Q: The target is DUF2195 family protein from Brucella, and the binder is a 72-residue minibinder. What are the two starting sequences?

A: Each is numbered sequentially along its own chain.

Target: MAVFLCAISAGQAASSDAVEIDLQNGLSACADLKPGQVRRQANIVSFDARFNLHRSIGMCGCMSALVNYTASVDINGIRQKLQQGIIPLAREGDRTLILASDQNLIAGKDVRVELSCAGPL
Starting binder: NEMLKEIEKQIKELAKTYDIIAVPVVMPDKDKKKMKKFLINVFKPLNFELTAVFKLSSNPPIYQFTFERKPN

Modelled complex:
């Protein structure tokens, strides 16, 4: 098994059943995303995302400082969108990304989170 | 093998102080299940449970396994 260990980080938390998330960062040439704690509150599932900007997202072709994200799951081979949102990302920092309005929508599934420039593609 | 022992050593040390431990690993997709199982076994006696698995990148494939100390 060919394994390379990156730096381990640590903090304080509360927890529940594991969520599996596939992050597809379409802005990786400009922004890095480091995920943090997954939170469940009133059935809403979200996760903390730390964004580090090494370039303005305009250098990745964005027309504004707004980032579009989607959260989706695969149901019987069909990708179903659960959440879509707009995140201002003119500055680096922490953001919260909602994955689902009901935990049952993602139970036992891989959640795909895609980031891209906001606006028509 | 020696890398896995070093990972286990670092986890045990961090678990003395922290309630959330994130373990990022660069590895092929085919090894995800084995690494997940290994980490679950390392964390279980420390009273931590797996709360999230993030695939951070596809090329190279990078996964983050996030563990949190179980409440009393």
């Amino acid at each position: 098994m060919a394994v390379f260990l990156c730096a381990i980080s640590a903090g304080q938390a509360a927890s529940s059943d594991a969520v599996e998330i596939d992050l597809q960062n379409g802005l990786s040439a400009c922004a890095d995303l480091k995920p943090g704690q997954v939170r469940r509150q009133a059935n809403i599932v979200s996760f903390d995302a730390r964004f580090n900007l090494h370039r303005s997202i305009g250098m990745c072709g964005c027309m504004s400082a707004l980032v579009n994200y989607t959260a989706s799951v695969d149901i019987n081979g069909i990708r179903q969108k659960l959440q879509q949102g707009i995140i201002p990302l003119a500055r680096e920092g922490d953001r919260t990304l909602i994955l689902a309005s009901d935990q049952n929508l993602i139970a036992g599934k891989d959640v795909r989170v895609e980031l891209s420039c906001a606006g028509p593609l | 093998n020696e890398m896995l022992k070093e990972i286990e050593k670092q986890i045990k040390e961090l678990a003395k102080t922290y309630d959330i431990i994130a373990v990022p690993v660069v590895m092929p997709d085919k090894d995800k299940k084995k690494m997940k199982k290994f980490l679950i076994n390392v964390f279980k006696p420390l009273n931590f449970e797996l709360t999230a698995v993030f695939k951070l990148s596809s090329n190279p494939p990078i996964y983050q396994f996030t563990f949190e100390r179980k409440p009393n």

Q: Where does the binder sit?

A: Mainly against two target strands, A2 to I8 and V19 to L23, plus the K34 to V38 stretch and F47. The binder's first helix lays M3, I7, Q10 and L14 on the first target strand. Its first strand, D19 to V26, runs backbone to backbone along the same region. Its second strand pairs T51, V53 and K55 with V19, I21 and L23, while F54 fills a greasy pocket. From the second helix, K32 and K36 reach the target's E20. All of this is computed: the structures and the verdicts on each mutation come from interface scoring, not from experiment.

Q: Start with the second strand. Which direction does predicted binding move with T51->Y?

A: Sharply downward, so the starting design remains the incumbent. T51 pairs with the target's V19 through its backbone. With Y51 the model no longer settles on a trustworthy arrangement. A likely reason is size: Y is much bulkier than T, and this strand lies close against the target.

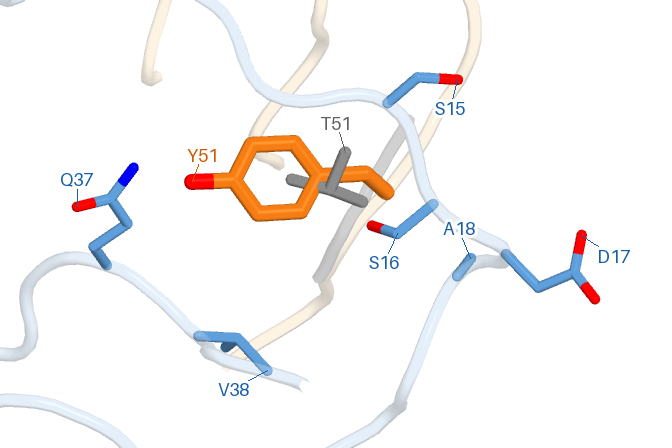
T51->Y in close-up, with the old side chain in gray, the new one in orange and target residues including A18 and V38 in blue. Dashes in these pictures mark polar contacts in a single prediction; only those that persist from model to model count as bonds in the text.

Q: Identify the impact of D19->Q + I20->Y on the predicted binding strength of this binder.

A: Predicted binding strength increases, and both mutations carry forward. D19 and I20 each had a backbone hydrogen bond to the target's G11, and both bonds disappear. Q19 has no lasting contact, but Y20 now lies against G36 and Q37. The broad aromatic ring may offset the loss, though the two changes are not separated.

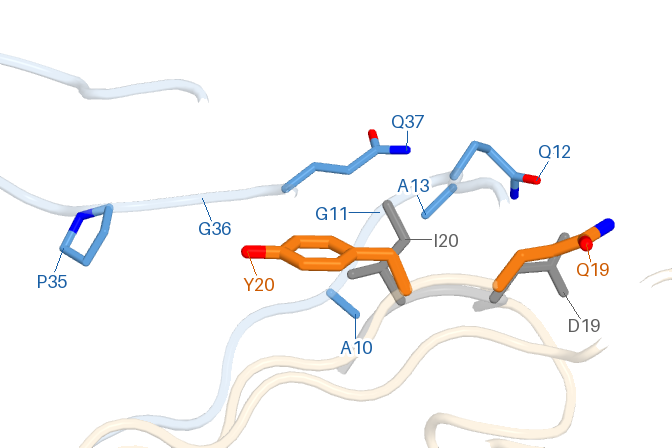
D19->Q and I20->Y beside target residues G11, G36 and Q37.

Q: Is the P71->E variant worth synthesizing if my goal is a better predicted binding strength?

A: Probably not; predicted binding looks unchanged, and the incumbent keeps P71. This residue is in a loop near the binder's end. Neither P71 nor E71 holds a lasting contact with the target, which fits the flat result.

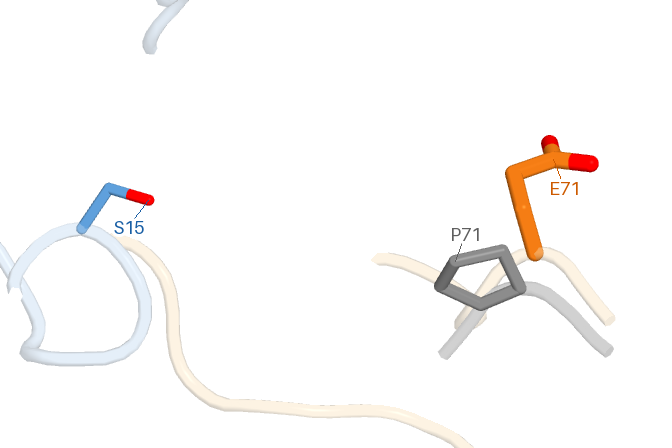
P71->E, drawn with target residue S15.

Q: Which direction does predicted binding move with F54->S?

A: Steeply downward in the model, so F54 stays. Its ring sits among the target's I21, L23, P35, V38 and F47. With S54 no dependable binding arrangement emerges. S is small and polar, so it probably leaves that hydrophobic pocket unfilled.

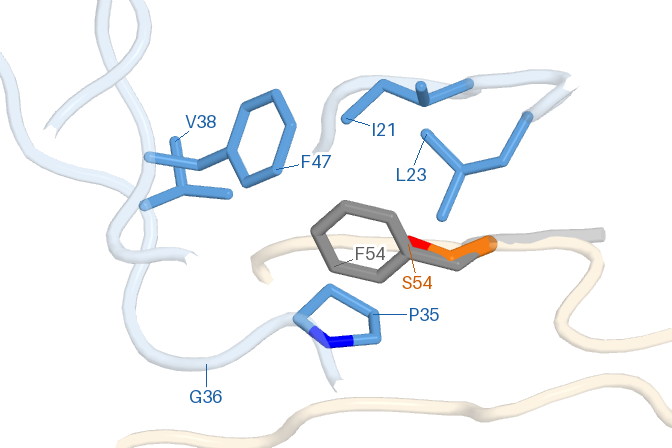
F54->S, with the variant laid onto the earlier design's pose, near target residues I21, L23, P35 and F47.

Q: Identify the impact of Y20->W + K32->N on the predicted binding strength of this binder.

A: Predicted binding strength decreases, and neither mutation is kept. W20 actually touches more of the target than Y20 did, adding A10 to A13 and a backbone hydrogen bond to G11. N32, however, gives up the salt bridge K32 makes with the target's E20. Losing that charge pair is a plausible cause, but the round cannot clear W20 of blame.

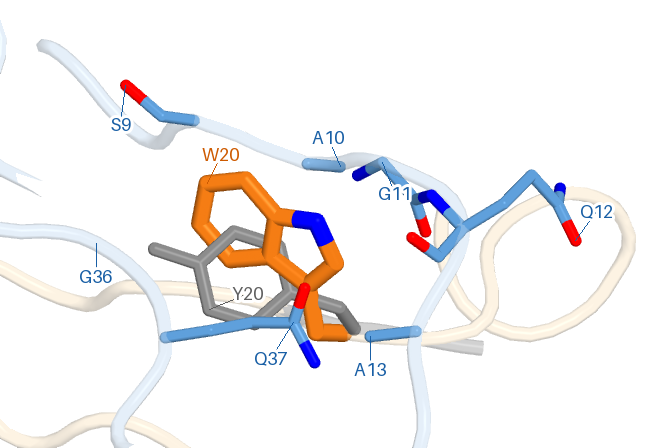
Y20->W beside target residues A10 to A13, G36 and Q37.

Q: Is the Y18->N + A52->R variant worth synthesizing if my goal is a better predicted binding strength?

A: No, it is predicted to bind much worse, and the incumbent stands. Y18, in the loop after the first helix, has no stable contact at this stage; A52, on the second strand, rests on the target's V38. The double mutant yields no reliable pose. R is far larger than A and charged, so it may not fit beside V38, but the two mutations are untested apart.

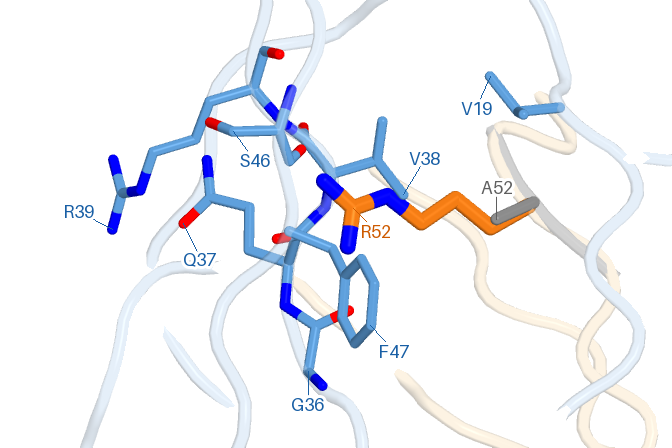
A52->R, with the variant laid onto the earlier design's pose, near target residues V19, V38 and F47.

Q: Which direction does predicted binding move with V53->Q?

A: Downward, the model expects, so V53 remains. Q53 keeps the backbone pairing with the target's V19 and I21 and still lies on E20. What goes missing is next door: the salt bridge from K32 to that same E20. The polar Q side chain may disturb the pair.

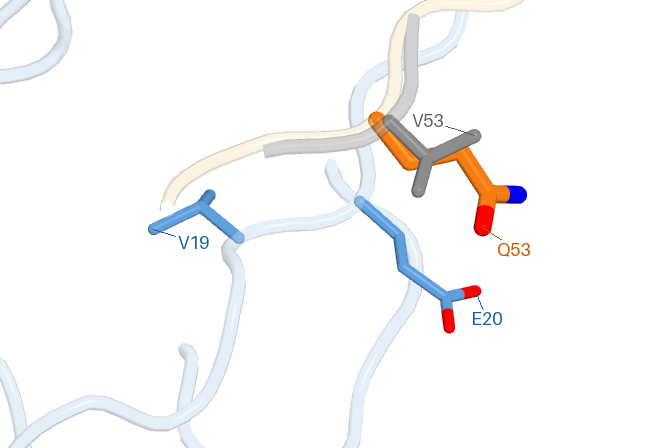
V53->Q, with the old binder laid onto the new pose, near target residues V19 and E20.

Q: Identify the impact of P24->E + F54->Y on the predicted binding strength of this binder.

A: Binding strength is predicted to increase, and both mutations join the incumbent. Y54 keeps the ring among I21, L23, P35 and F47, and its side chain adds a hydrogen bond to the backbone of the target's G36. E24, on the first strand, only grazes F4, where P24 had no steady contact. Y54 plausibly helps by staying aromatic while gaining a polar group, but E24's share is unknown.

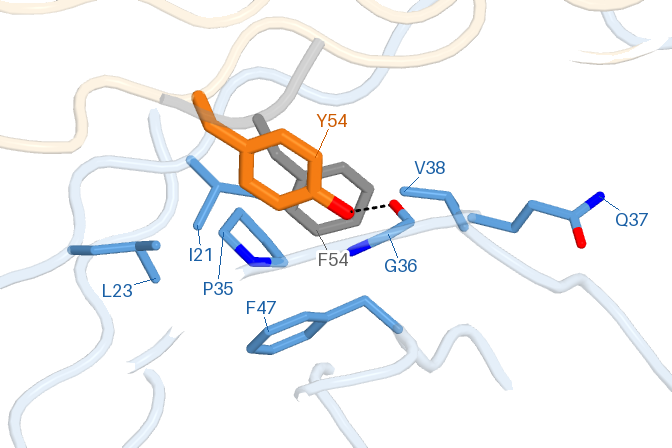
F54->Y among target residues I21, L23, P35, G36 and F47.

Q: Is the V23->L variant worth synthesizing if my goal is a better predicted binding strength?

A: Yes, likely worth it: predicted binding improves, and L23 is carried forward. The contacts don't say why. Position 23, on the first strand, shows no lasting contact with the target either before or after.

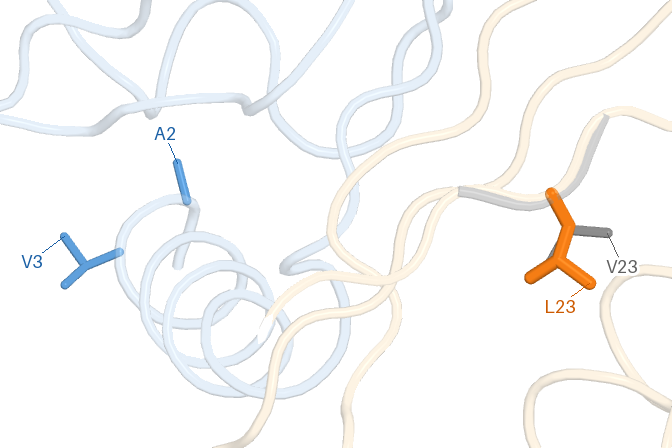
V23->L, drawn with target residues A2 and V3.

Q: Which direction does predicted binding move with K32->E?

A: Far downward, so K32 stays. The salt bridge with the target's E20 is replaced by two negative charges near each other. The pose shifts, and V53 loses its packing on E20. Repulsion between like charges is the likely reason.

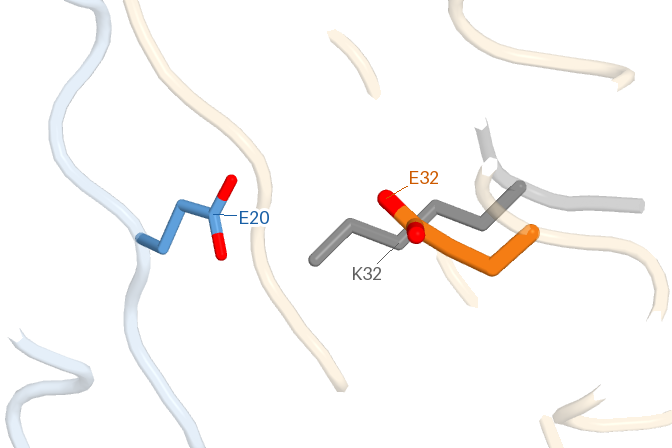
K32->E and target residue E20.

Q: Identify the impact of T51->L + A52->M + V53->L on the predicted binding strength of this binder.

A: Predicted binding strength decreases greatly, and the incumbent is unchanged. T51 and V53 supply backbone pairing to V19 and I21, while A52 lightly touches A18, V19 and V38. The triple mutant gives no pose to trust. All three new side chains are larger, so crowding along the strand is a reasonable guess, but no single one can be blamed.

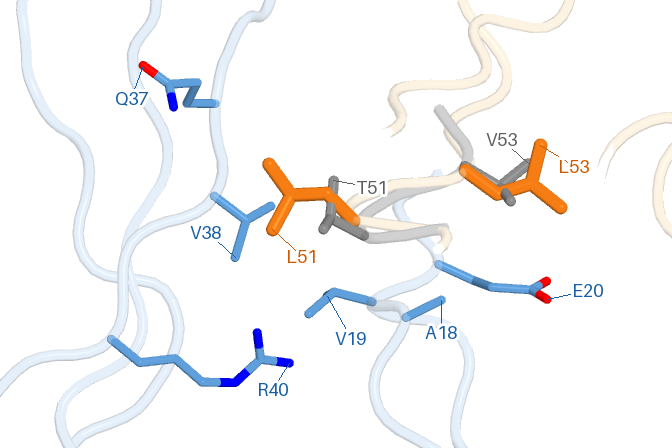
T51->L and V53->L, with the variant laid onto the earlier design's pose, near target residues V19, E20 and V38.

Q: Is the T17->N + E49->K + E68->K variant worth synthesizing if my goal is a better predicted binding strength?

A: No, it is predicted to bind far worse, and none of the three is kept. N17 contacts nothing steadily, like T17. K49 brushes S15 to D17. K68 loses E68's hydrogen bond to the target's Q37, leaving only light touches. Elsewhere, Y20 comes off G36, E24 loses a salt bridge with K34, and Q64 loses its hydrogen bond to P35's backbone. Turning two acids into bases may upset this side of the interface, though the mutations are not separated.

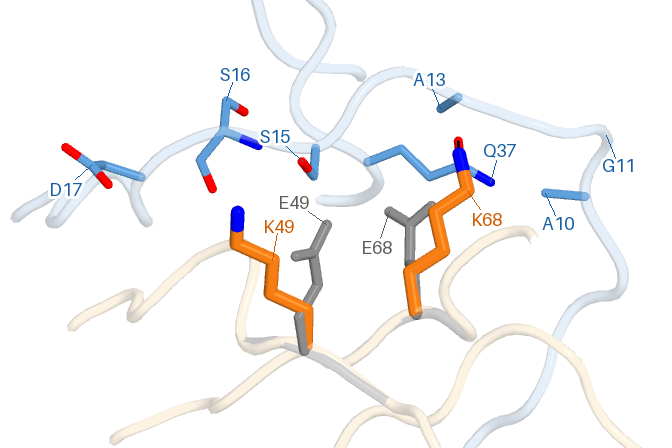
E49->K and E68->K, with the old binder laid onto the new pose, near target residues S15, S16 and Q37.

Q: Which direction does predicted binding move with K32->E + L56->I?

A: Strongly downward, the model says, and the incumbent holds. E32 again faces the target's E20 with like charge, which alone was already very damaging. I56 still packs on P35 and adds L23, and helix residues M3, I7 and L14 gain contacts as the pose shifts. Those gains don't rescue it, and L56->I can't be judged from this pairing.

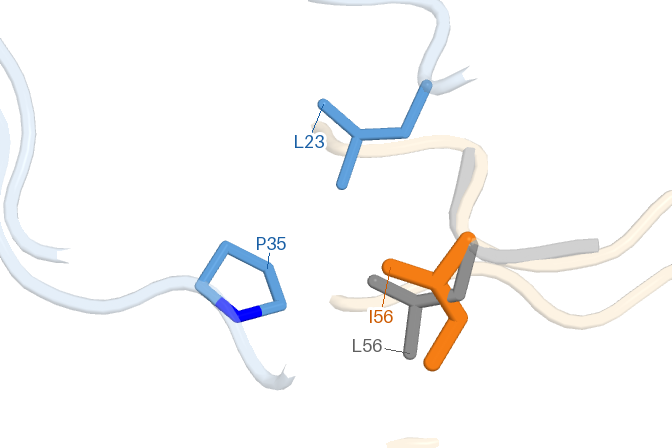
L56->I, with the old binder laid onto the new pose, near target residues L23 and P35.

Q: Identify the impact of Y20->H + E24->P on the predicted binding strength of this binder.

A: Predicted binding strength drops a great deal, so Y20 and E24 both stay. H20 merely grazes Q37, where Y20 packs on G36 and Q37. P24 cannot form E24's salt bridge with the target's K34. The pose also shifts. Loss of ring surface and of a charge pair could each contribute.

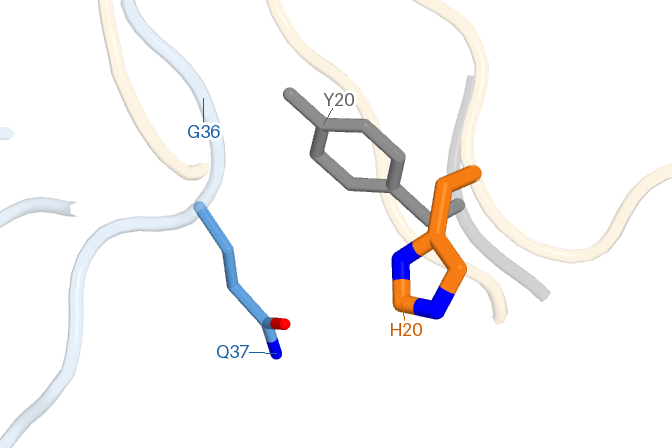
Y20->H and target residues G36 and Q37.

Q: Is the K55->R variant worth synthesizing if my goal is a better predicted binding strength?

A: Yes, likely: binding is predicted to improve, and R55 enters the incumbent. The backbone pairing with the target's I21 and L23 is intact, as is the packing on D22. R55 adds a salt bridge with D22, and that attraction probably accounts for the gain.

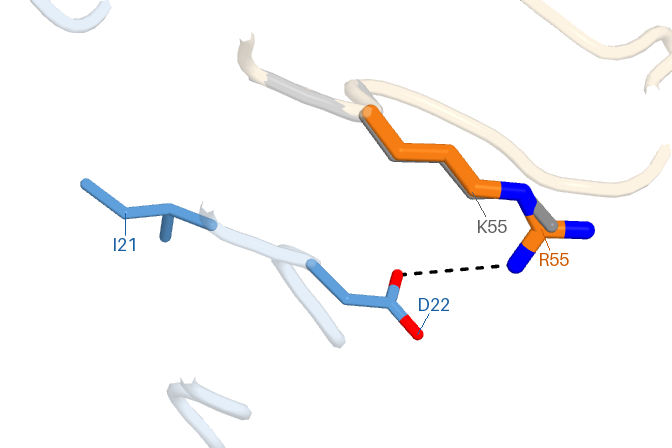
K55->R, with the old binder laid onto the new pose, near target residues I21 and D22.

Q: Which direction does predicted binding move with I21->L + R55->S?

A: Downward, and neither is adopted. S55 keeps the backbone pairing but, being uncharged, loses the salt bridge with D22. L21 swaps light contact with C6 and A7 for packing on A10. The pose moves: Q10 and L14 gain I8, while M3 loses M1. The missing charge pair is a likely factor, with L21's part unresolved.

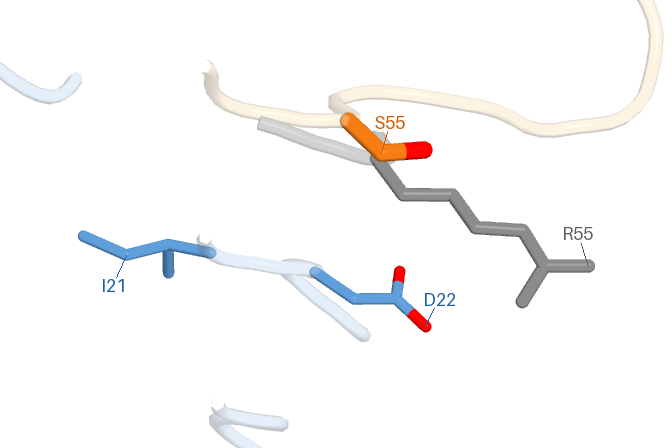
R55->S and target residues I21 and D22.

Q: Identify the impact of M3->S + L50->D + P71->V on the predicted binding strength of this binder.

A: Binding strength is predicted to fall heavily, and the incumbent stays put. S3 loses M3's packing on the target's M1, V71 loses a faint touch on A13, and D50 still lies on A18. Y18 and V53 also lose contacts, with I8 and E20. Replacing two greasy side chains with polar ones probably weakens hydrophobic packing, but the blame can't be divided.

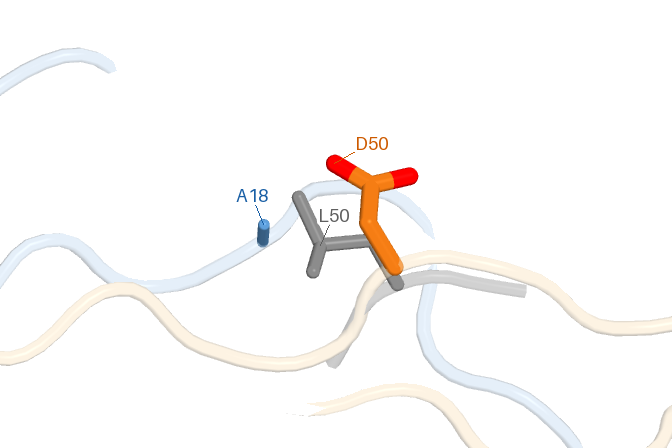
L50->D and target residue A18.

Q: Is the E2->D + I7->T + Q19->D variant worth synthesizing if my goal is a better predicted binding strength?

A: Yes, likely worth it; binding is predicted to improve, and all three carry forward. D19, the starting residue restored, forms a backbone hydrogen bond with the target's I8, where Q19 only grazed A10. T7 touches V3 more lightly than I7 did, D2 contacts nothing steadily, and M3 gains A2 and V3. The added contacts fit the improvement, but no one mutation earns the credit.

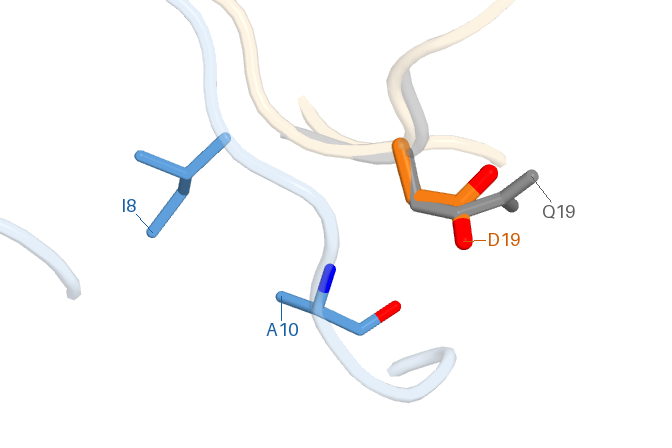
Q19->D and target residues I8 and A10.

Q: Which design is the overall best, then?

A: The one just formed, predicted to bind far better than the start. It differs by E2->D, I7->T, I20->Y, V23->L, P24->E, F54->Y and K55->R.

Final binder: NDMLKETEKQIKELAKTYDYIALEVVMPDKDKKKMKKFLINVFKPLNFELTAVYRLSSNPPIYQFTFERKPN

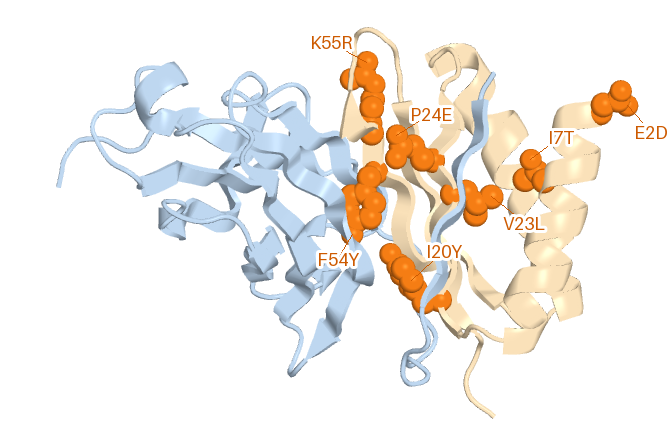
The whole final complex, target in pale blue and binder in pale orange, with side chains that differ from the start as orange spheres.

Q: What does this target want from a binder?

A: The predictions favor an aromatic residue at 54 for the pocket of I21, L23, P35 and F47; Y is in the best design, while S fares very badly. They favor positive charge at 32, facing E20, and R at 55, facing D22. Reversing the charge at 32 is clearly harmful in the model.

On the second strand, T51 and V53 look best left alone: Y51 and Q53 each hurt, and larger residues at 51 to 53 fail as a group. Y at 20 and E at 24 look useful, and M3 and L50 appear to want greasy side chains, but those lessons rest on combined mutations. So does keeping E68 acidic. L23 helps for reasons the contacts don't show, and position 19 stays open, since both Q and D arrive in improving combinations.

Avoid, above all, negative charge near E20, a small polar residue in the pocket, and bulk at 51.